Designing a minibinder against a Nudix hydrolase domain

An exposed β-strand next to a helix poses a mixed chemical problem: a binder has to satisfy backbone hydrogen-bonding groups, cover hydrophobic side chains and accommodate polar ones, all in one pose. Here that site belonged to a Nudix hydrolase domain-containing protein from a Planctomycetota bacterium. All structures and outcomes below were predicted by a model, not measured.

Target sequence: MSRRFSPAQFGDLGQRHEVHVFLYRYSGSGPEYLLLQAAPTAENVWRPVVGPVDWDEDLRHAALRQVQVETGLTQAFDFISPPTGLIQNIGDLQLVQWPIGVQVSSPSVQPQVRGLVAGWDWCPFNQALKILDASLHRQNLLQLHFQLAA

Starting 93-residue binder: MDELEKAFLEEAKRILGTVVGKEDALRLKRAERTEDGEFIIEFEFEDGKWSIKLILRPDGNLLVEVNGEDEDIEKAAVAIAILAKLRERLRRQ

Predicted complex (target, then binder):
């Protein structure tokens, strides 16, 4: 059973917390990760599901809430929460980012993207590393992927 | 520094040195326990070209800040994943 966390465990000392959620499934060649294509059409930007963690909210609840918001998916087969948070300092604000894996209930599941998400793709690990738009997203994927491979 | 922190620090030096491939360029800049019970370790590589700050929280979480070039950050991420597993094992003993 996954360990539960909430921001209340860290205190509110100028910290904000986010989940970076990689929905994953297994194919014949290993795990594939769901990446979302951000609108607008002028740029080809790819990212995982990202959302804030509320003050009294645990990481699992935040992850599943944001997955539902961005993909419409509500069912999960497994939940992986590496015990590693990545710090980014933005002026006086410390942003802690938590990589999260959520295994979809079926490999044939198709997300119902909407709003500012223009598209999606299931990417093998090496492709996901190449197309993710930011070093931070790649770092979060690496933390998750190596926990899945252990 | 307690025995678990000492063991973790020694393995962190070895693993980070191995991943970077320049063990002689690795310097321990800081290792200290805060009043809040966190253990902070800071490493510097290649005369400060990049650095890694590890914060071992008493709740079992490992917080990490990496500064440097993208190539170095990805290598550090591999090492950090290994260290996170090591810390979980050490805490269960």
């Amino acid at each position: 059973m996954s360990r539960r966390f909430s921001p209340a465990q860290f205190g509110d000392l100028g910290q904000r917390h986010e989940v970076h959620v990689f929905l994953y499934r297994y194919s014949g060649s290993g795990p594939e990760y769901l990446l979302l294509q951000a609108a607008p059409t002028a740029e080809n930007v790819w990212r995982p599901v990202v959302g804030p963690v509320d003050w009294d909210e645990d990481l699992r609840h935040a992850a599943l809430r944001q997955v539902q918001v961005e993909t419409g998916l509500t069912q999960a087969f497994d939940f992986i929460s590496p015990p590693t948070g990545l710090i980014q300092n933005i002026g006086d604000l410390q942003l802690v980012q938590w990589p999260i894996g959520v295994q979809v209930s079926s490999p044939s599941v198709q997300p119902q993207v909407r709003g500012l998400v223009a598209g999606w793709d299931w990417c093998p690990f090496n492709q996901a590393l190449k197309i993710l738009d930011a070093s931070l997203h790649r770092q979060n994927l690496l933390q998750l992927h190596f926990q899945l491979a252990a | 520094m307690d025995e678990l922190e000492k063991a973790f620090l020694e393995e962190a030096k070895r693993i980070l040195g191995t991943v970077v491939g320049k063990e002689d360029a690795l310097r321990l800049k800081r290792a200290e326990r805060t009043e809040d019970g966190e253990f902070i370790i800071e490493f510097e590589f290649e005369d400060g070209k990049w650095s890694i700050k590890l914060i071992l929280r008493p709740d079992g979480n490992l917080l990490v800040e990496v500064n440097g070039e993208d190539e170095d950050i990805e290598k550090a991420a591999v090492a950090i994943a290994i260290l996170a597993k090591l810390r979980e094992r050490l805490r269960r003993q």

In the starting model, binder L62 and V64, on strand 4, paired with the target backbone at P83, G85 and I87, while binder helix 2 lay against the target helix carrying R138 to F146. Every substitution below was in the binder, and each variant was built on and compared with the incumbent, the best design so far.

The first variant was N61S/E65D/V78I. On strand 4, N61 had rested against target F5 and W98, and E65 had hydrogen-bonded to target N89. On helix 2, V78 had touched target F146. Per the model, the trio probably did not alter affinity, and it was not kept. The new residues retained those partners, D65 also reached target I87, and binder D59 met target F5. These conservative changes seemed tolerated as a set.

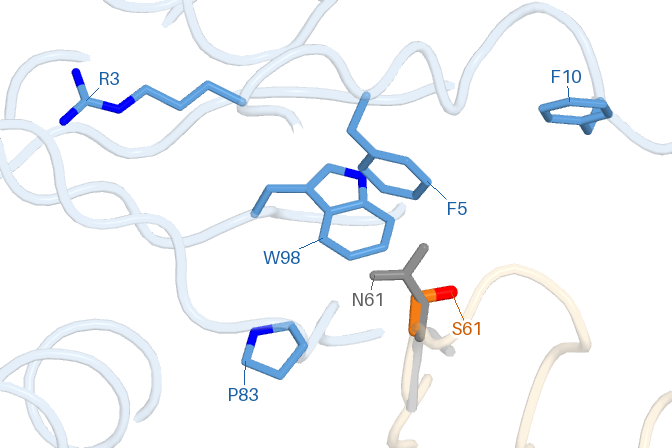
N61S near target F5, F10, P83 and W98, with the old side chain gray, the new one orange and target residues blue. Throughout, dashed lines are the polar contacts of just the one model drawn; some don't hold up in repeat predictions, and the text doesn't count them.

L63E replaced a strand 4 leucine that had nestled against target G85, I87 and W98. Relative to the incumbent, it lowered predicted affinity sharply. The model could no longer place the binder reliably. A carboxylate probably paid heavily for shedding water in such a hydrophobic spot.

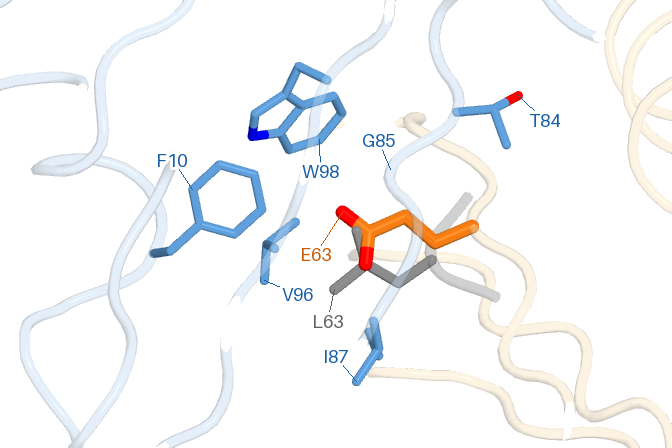
L63E laid onto the earlier design's pose, near target G85, I87, V96 and W98.

A81E changed a helix 2 alanine that had touched target F146. The change hurt predicted binding badly. E81 still contacted F146, so a lost contact was not the explanation. More likely, a long, charged side chain was a poor fit so close to the aromatic ring.

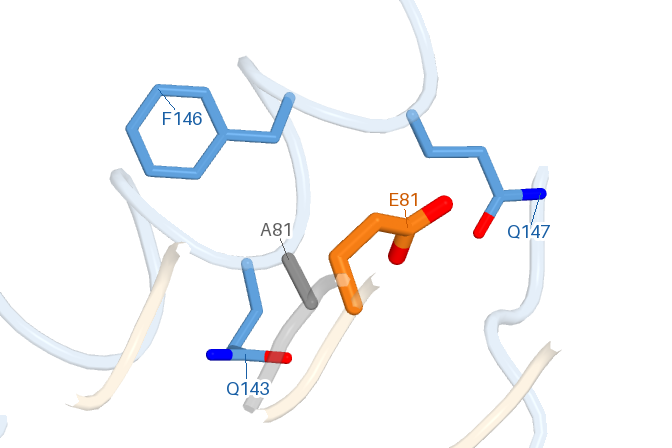
A81E beside target Q143, F146 and Q147.

In L63M/V64A/A81S, L63 had contacted target G85, I87 and W98, V64 had paired with the target backbone, and A81 had met target F146. Following these substitutions, the modelled complex was far less stable. M63 traded target G85 for V96, A64 kept the pairing, and S81 touched target Q143 instead of F146. Altered packing or alanine's weaker strand preference may have contributed, but the effects could not be separated.

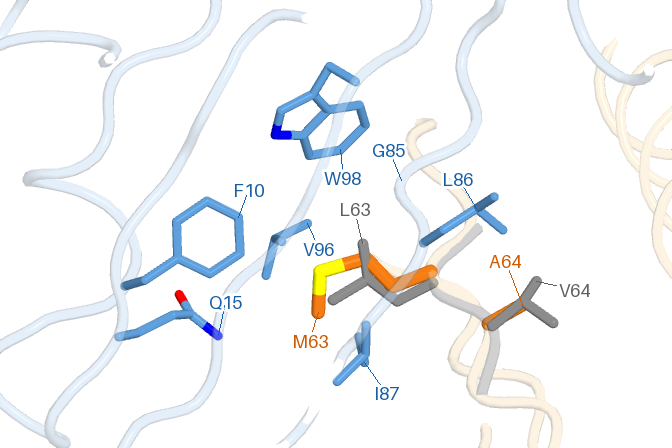
L63M and V64A with target G85, L86, I87, V96 and W98.

V64E/E65R/D70Q altered the strand-pairing valine, the glutamate bonded to target N89, and a helix 2 aspartate that had formed a salt bridge with target R138. The predicted consequence was greatly weakened binding. No dependable pose emerged, so there were no contacts to interpret. Rearranging charges along the pairing strand was one plausible cause.

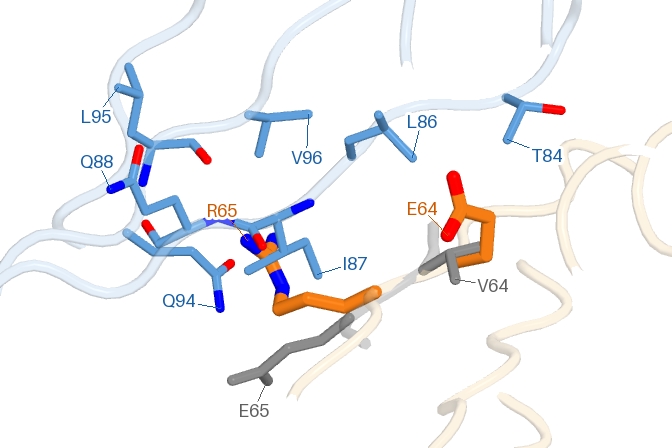
V64E and E65R laid onto the earlier design's pose, near target L86, I87, Q88 and V96.

V64T/A77V/E88L changed the same valine and two helix 2 residues. A77 had touched target L142 and made a backbone hydrogen bond to Q143, while E88 had only grazed target R3 and P83. The variant was predicted to be strongly affinity-lowering. T64 stayed paired, V77 contacted target Q139, L142 and Q143, and L88 met target P83, while binder R57 left target F10. The contacts did not explain so large a drop, though a β-branched valine may have suited the helix poorly.

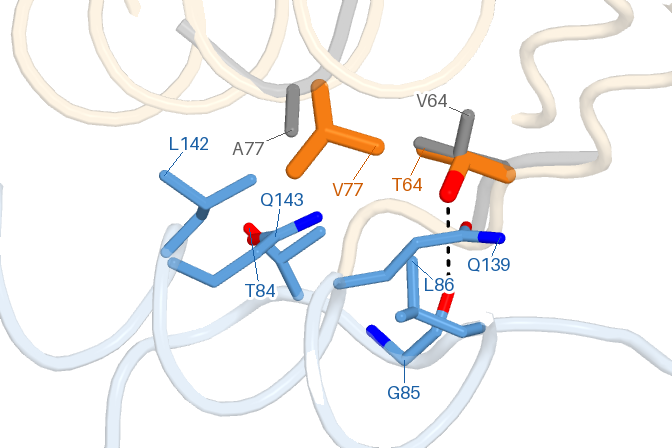
V64T and A77V with target G85, L86, Q139, L142 and Q143.

In D59M/E65Y/D70G, loop residue D59 had brushed target R3 and F10, E65 had bonded to target N89, and D70 had bridged to target R138. According to the model, affinity probably fell a long way. The binder's placement became uncertain. Removing these acidic groups and putting a flexible glycine in a helix could each have played a part.

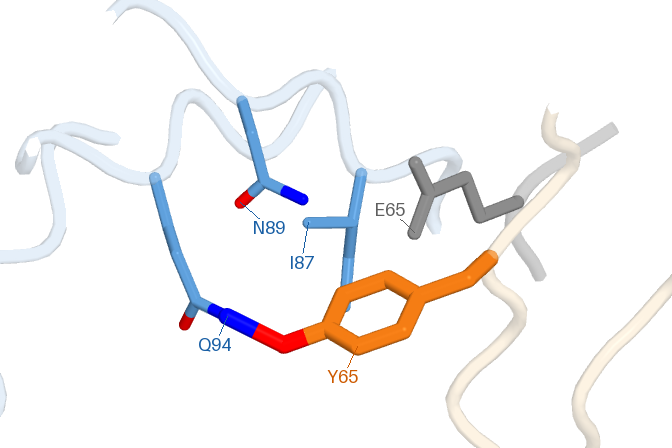
E65Y near target I87, N89 and Q94.

E65Y alone replaced the hydrogen-bonding partner of target N89. With the incumbent as the baseline, it lowered predicted affinity. Y65 lay against target I87 and made no bond to N89, suggesting that aromatic packing did not repay the lost polar interaction. The drop was smaller than with D59M and D70G present, so that pair apparently added harm.

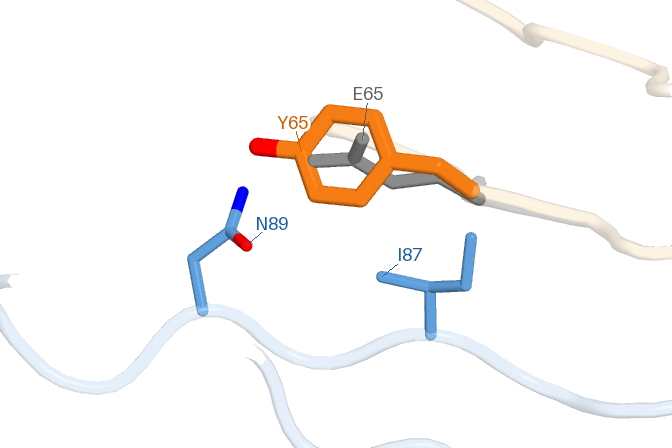
E65Y beside target I87 and N89.

V64L lengthened the residue whose backbone had paired with target G85 and I87. The change hurt computed binding. L64 kept the pairing and reached target L86, but binder D70 lost its salt bridge to target R138. Every replacement at position 64 had come in a losing variant, consistent with a preference for valine's compact, hydrophobic, strand-favoring shape, although only leucine was tested alone.

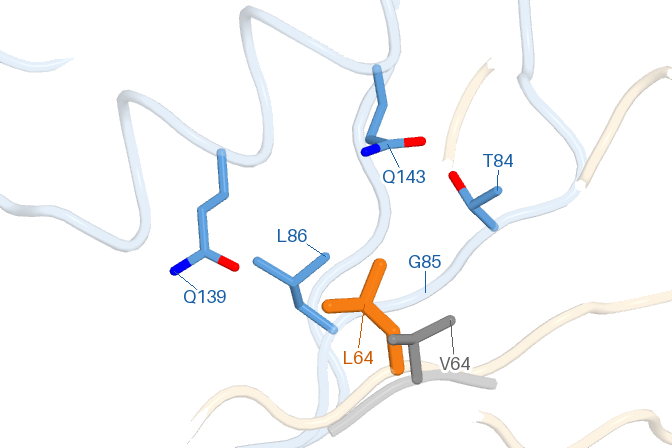
V64L with target T84, G85, L86, Q139 and Q143.

L9A/I80V/A81G trimmed three side chains. L9, in helix 1, had made no lasting target contact, whereas I80 and A81 had touched target Q143 and F146, respectively. Afterward, the modelled complex was more stable, and this variant became the incumbent. A9 remained off the interface, V80 kept Q143, and G81 only skimmed the target helix. Binder L62 gained target T84, binder L63 gained target F10, and binder E74 hydrogen-bonded to target S135. Meanwhile, binder L62, D70 and A77 lost their respective links to target P83, R138 and L142. Less bulk may have let the helices settle together, which would fit the poor results with glutamate or serine at position 81, but no single substitution could be credited.

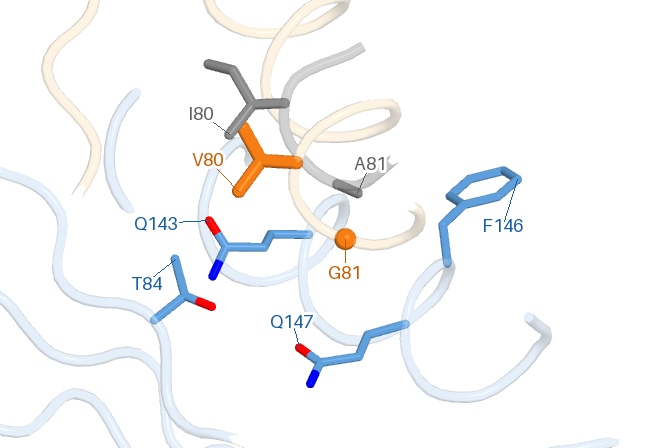
I80V and A81G with target T84, Q143, F146 and Q147.

D70E/I82Y/E88W enlarged three helix 2 residues. In the new incumbent, D70 had lightly touched target S135, I82 had grazed target F146 and A150, and E88 had rested on target P82. The computed result was much weaker binding. The model found no convincing arrangement for the complex. The added aromatic rings may have crowded the interface or the binder's own fold.

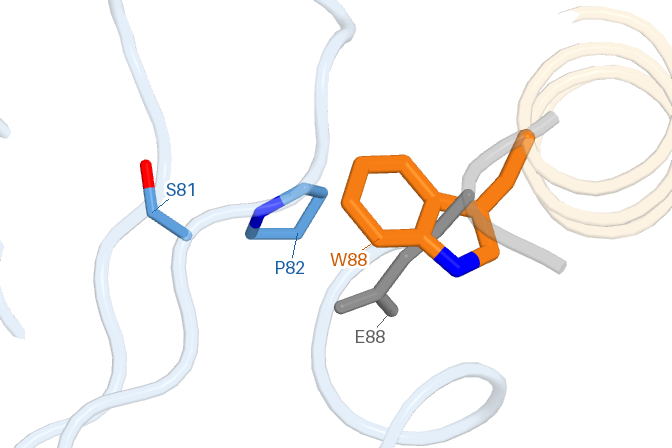
E88W near target S81 and P82.

N61S, now on its own, shortened the strand 4 residue lying against target F5 and W98. It was predicted to be affinity-enhancing and was carried forward. S61 kept both partners and added target P83. Binder L62 regained its backbone bond to P83 and binder D59 met target F5, although binder R57 and L63 no longer packed against target F10. The smaller side chain probably eased strand pairing. Its earlier neutral showing could have reflected either the accompanying substitutions or the different background.

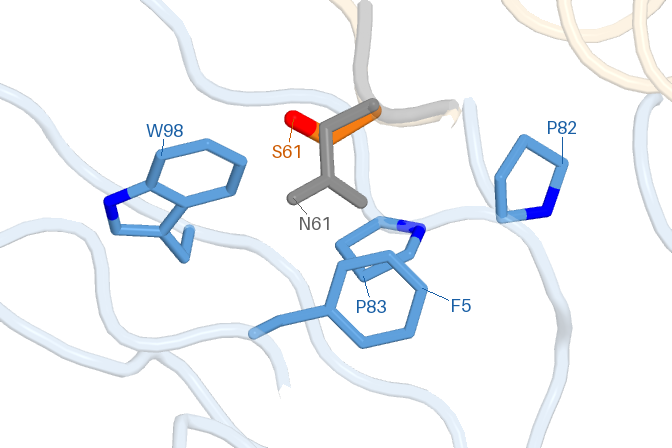
N61S with target F5, P82, P83 and W98.

I82F put a ring where isoleucine had made glancing contact with target F146 and A150. Per the model, it probably reduced affinity greatly. F82 had no persistent target contact, and the pose shifted, bringing binder D36 near the like-charged target D12. Binder S61 and L62 lost their packing against target P83 and T84, and binder A77 exchanged contact with target Q139 for a backbone hydrogen bond to Q143. As perhaps with tyrosine earlier, aromatic bulk here seemed to disturb how the binder sat.

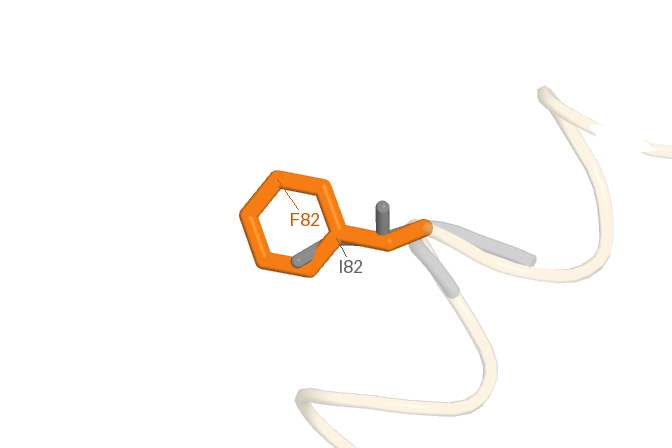
I82F, with the old binder laid onto the new pose.

A31L enlarged a strand 1 residue that had no regular contact with the target. Compared with the incumbent, predicted affinity stayed at baseline, and the substitution was not kept. L31 did not engage the target either, which probably explained the indifference.

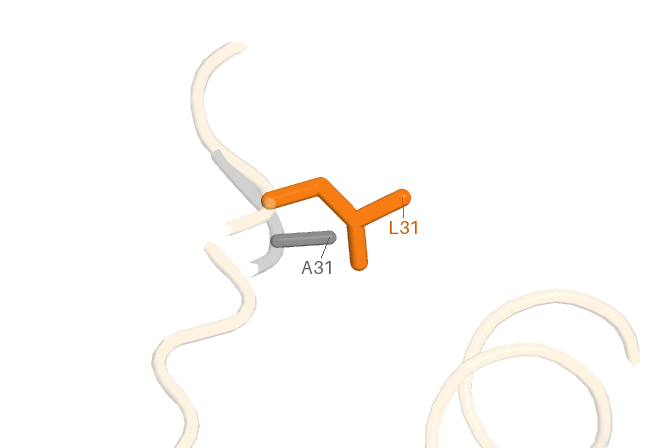
A31L, with no target residue close enough to be drawn.

In R57K/D59N/V78I, strand 3 residue R57 had brushed target F10, D59 had made a backbone hydrogen bond to target R3 and touched F5, and V78 had contacted target L142 and F146. The change was neutral for predicted binding, so the incumbent stood. K57 packed against target F10 and bonded to its backbone, N59 added a bond to the backbone of target R4, and I78 kept the same partners. Binder S61 swapped target W98 for F10. Hydrogen bonds at an interface's rim compete with water, which may be why these brought no net gain.

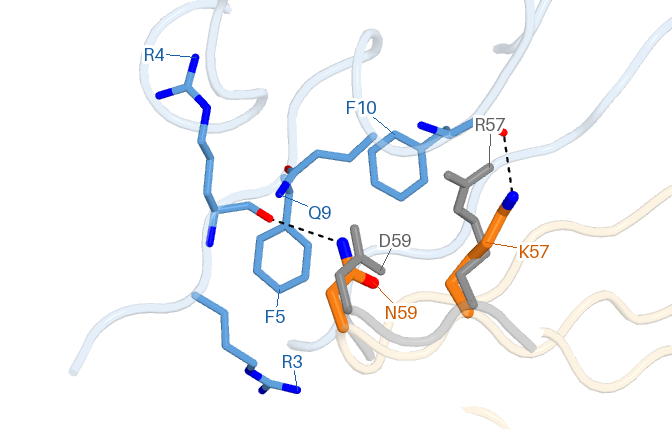
D59N and R57K with target R3, R4, F5, Q9 and F10.

D59N alone removed the charge from the loop residue touching target R3 and F5. Following this substitution, the modelled complex was about equally stable, and it was not adopted. N59 preserved both interactions, and binder R57 settled against target F10. The charge appeared dispensable, as might be expected for contacts made through backbone and packing.

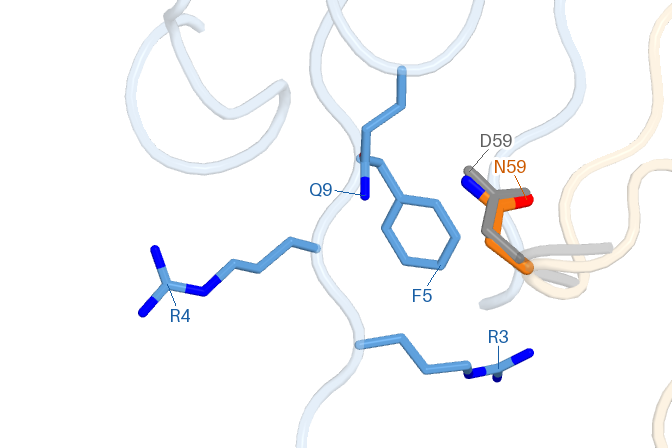
D59N near target R3, R4, F5 and Q9.

E74L/E88T/R92I replaced three charged helix 2 residues. E74 had lain against target R138 and L142 and formed a salt bridge with R138, E88 had touched target P82, and R92 had lacked a steady target partner. The predicted consequence was severely weakened binding. L74 only grazed the target helix, and neither T88 nor I92 held a contact. Binder S61, L62 and A84 lost packing against target P83, T84 and Q147, though binder D70 gained target S135 and binder A77 regained target L142. Losing the salt bridge was a likely contributor, but it was not tested alone.

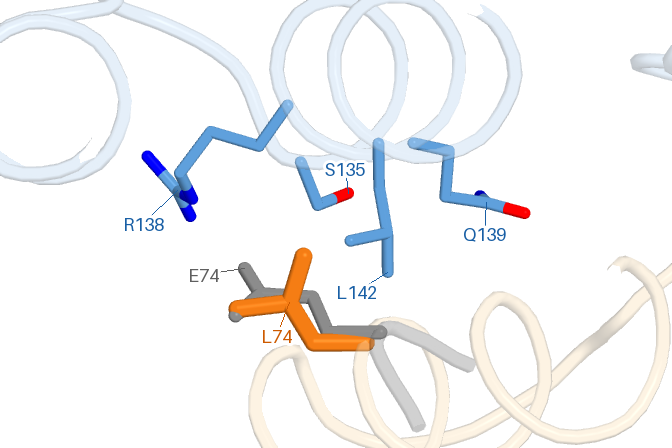
E74L with target S135, R138, Q139 and L142.

The best design overall carried L9A/N61S/I80V/A81G. It had a confidently modelled interface and was predicted to bind far better than the start.

Final sequence: MDELEKAFAEEAKRILGTVVGKEDALRLKRAERTEDGEFIIEFEFEDGKWSIKLILRPDGSLLVEVNGEDEDIEKAAVAVGILAKLRERLRRQ

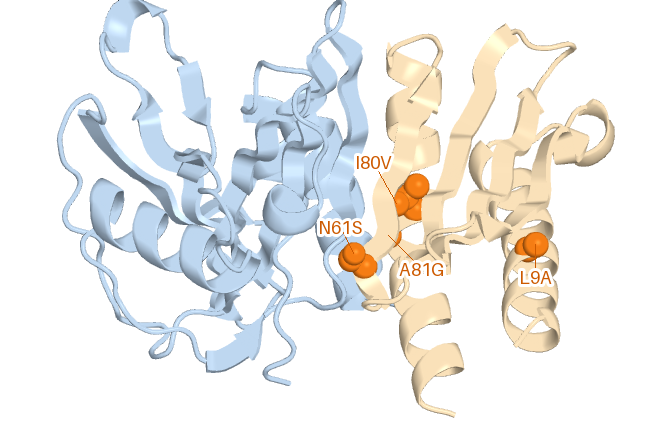
The whole final complex, with the target pale blue, the binder pale orange and side chains that differ from the start as orange spheres.

The predictions favored a binder whose L62 and V64 paired with the target backbone at P83, G85 and I87. Along that strand, they preferred a small serine at 61 beside target F5, P83 and W98, a hydrophobic leucine at 63 against target I87 and W98, valine at 64, and a carboxylate at 65 to bond with target N89. On helix 2, where the evidence came mostly from combined substitutions, they favored glutamate at 74 facing target R138, valine or isoleucine at 78 against target L142 and F146, small residues at 77, 80 and 81, and glutamate at 88 beside target P82. They disfavored an acidic side chain at binder position 63 or 81 and an aromatic ring at 65 or 82, and they gave no reward for extra contacts around binder positions 57 and 59.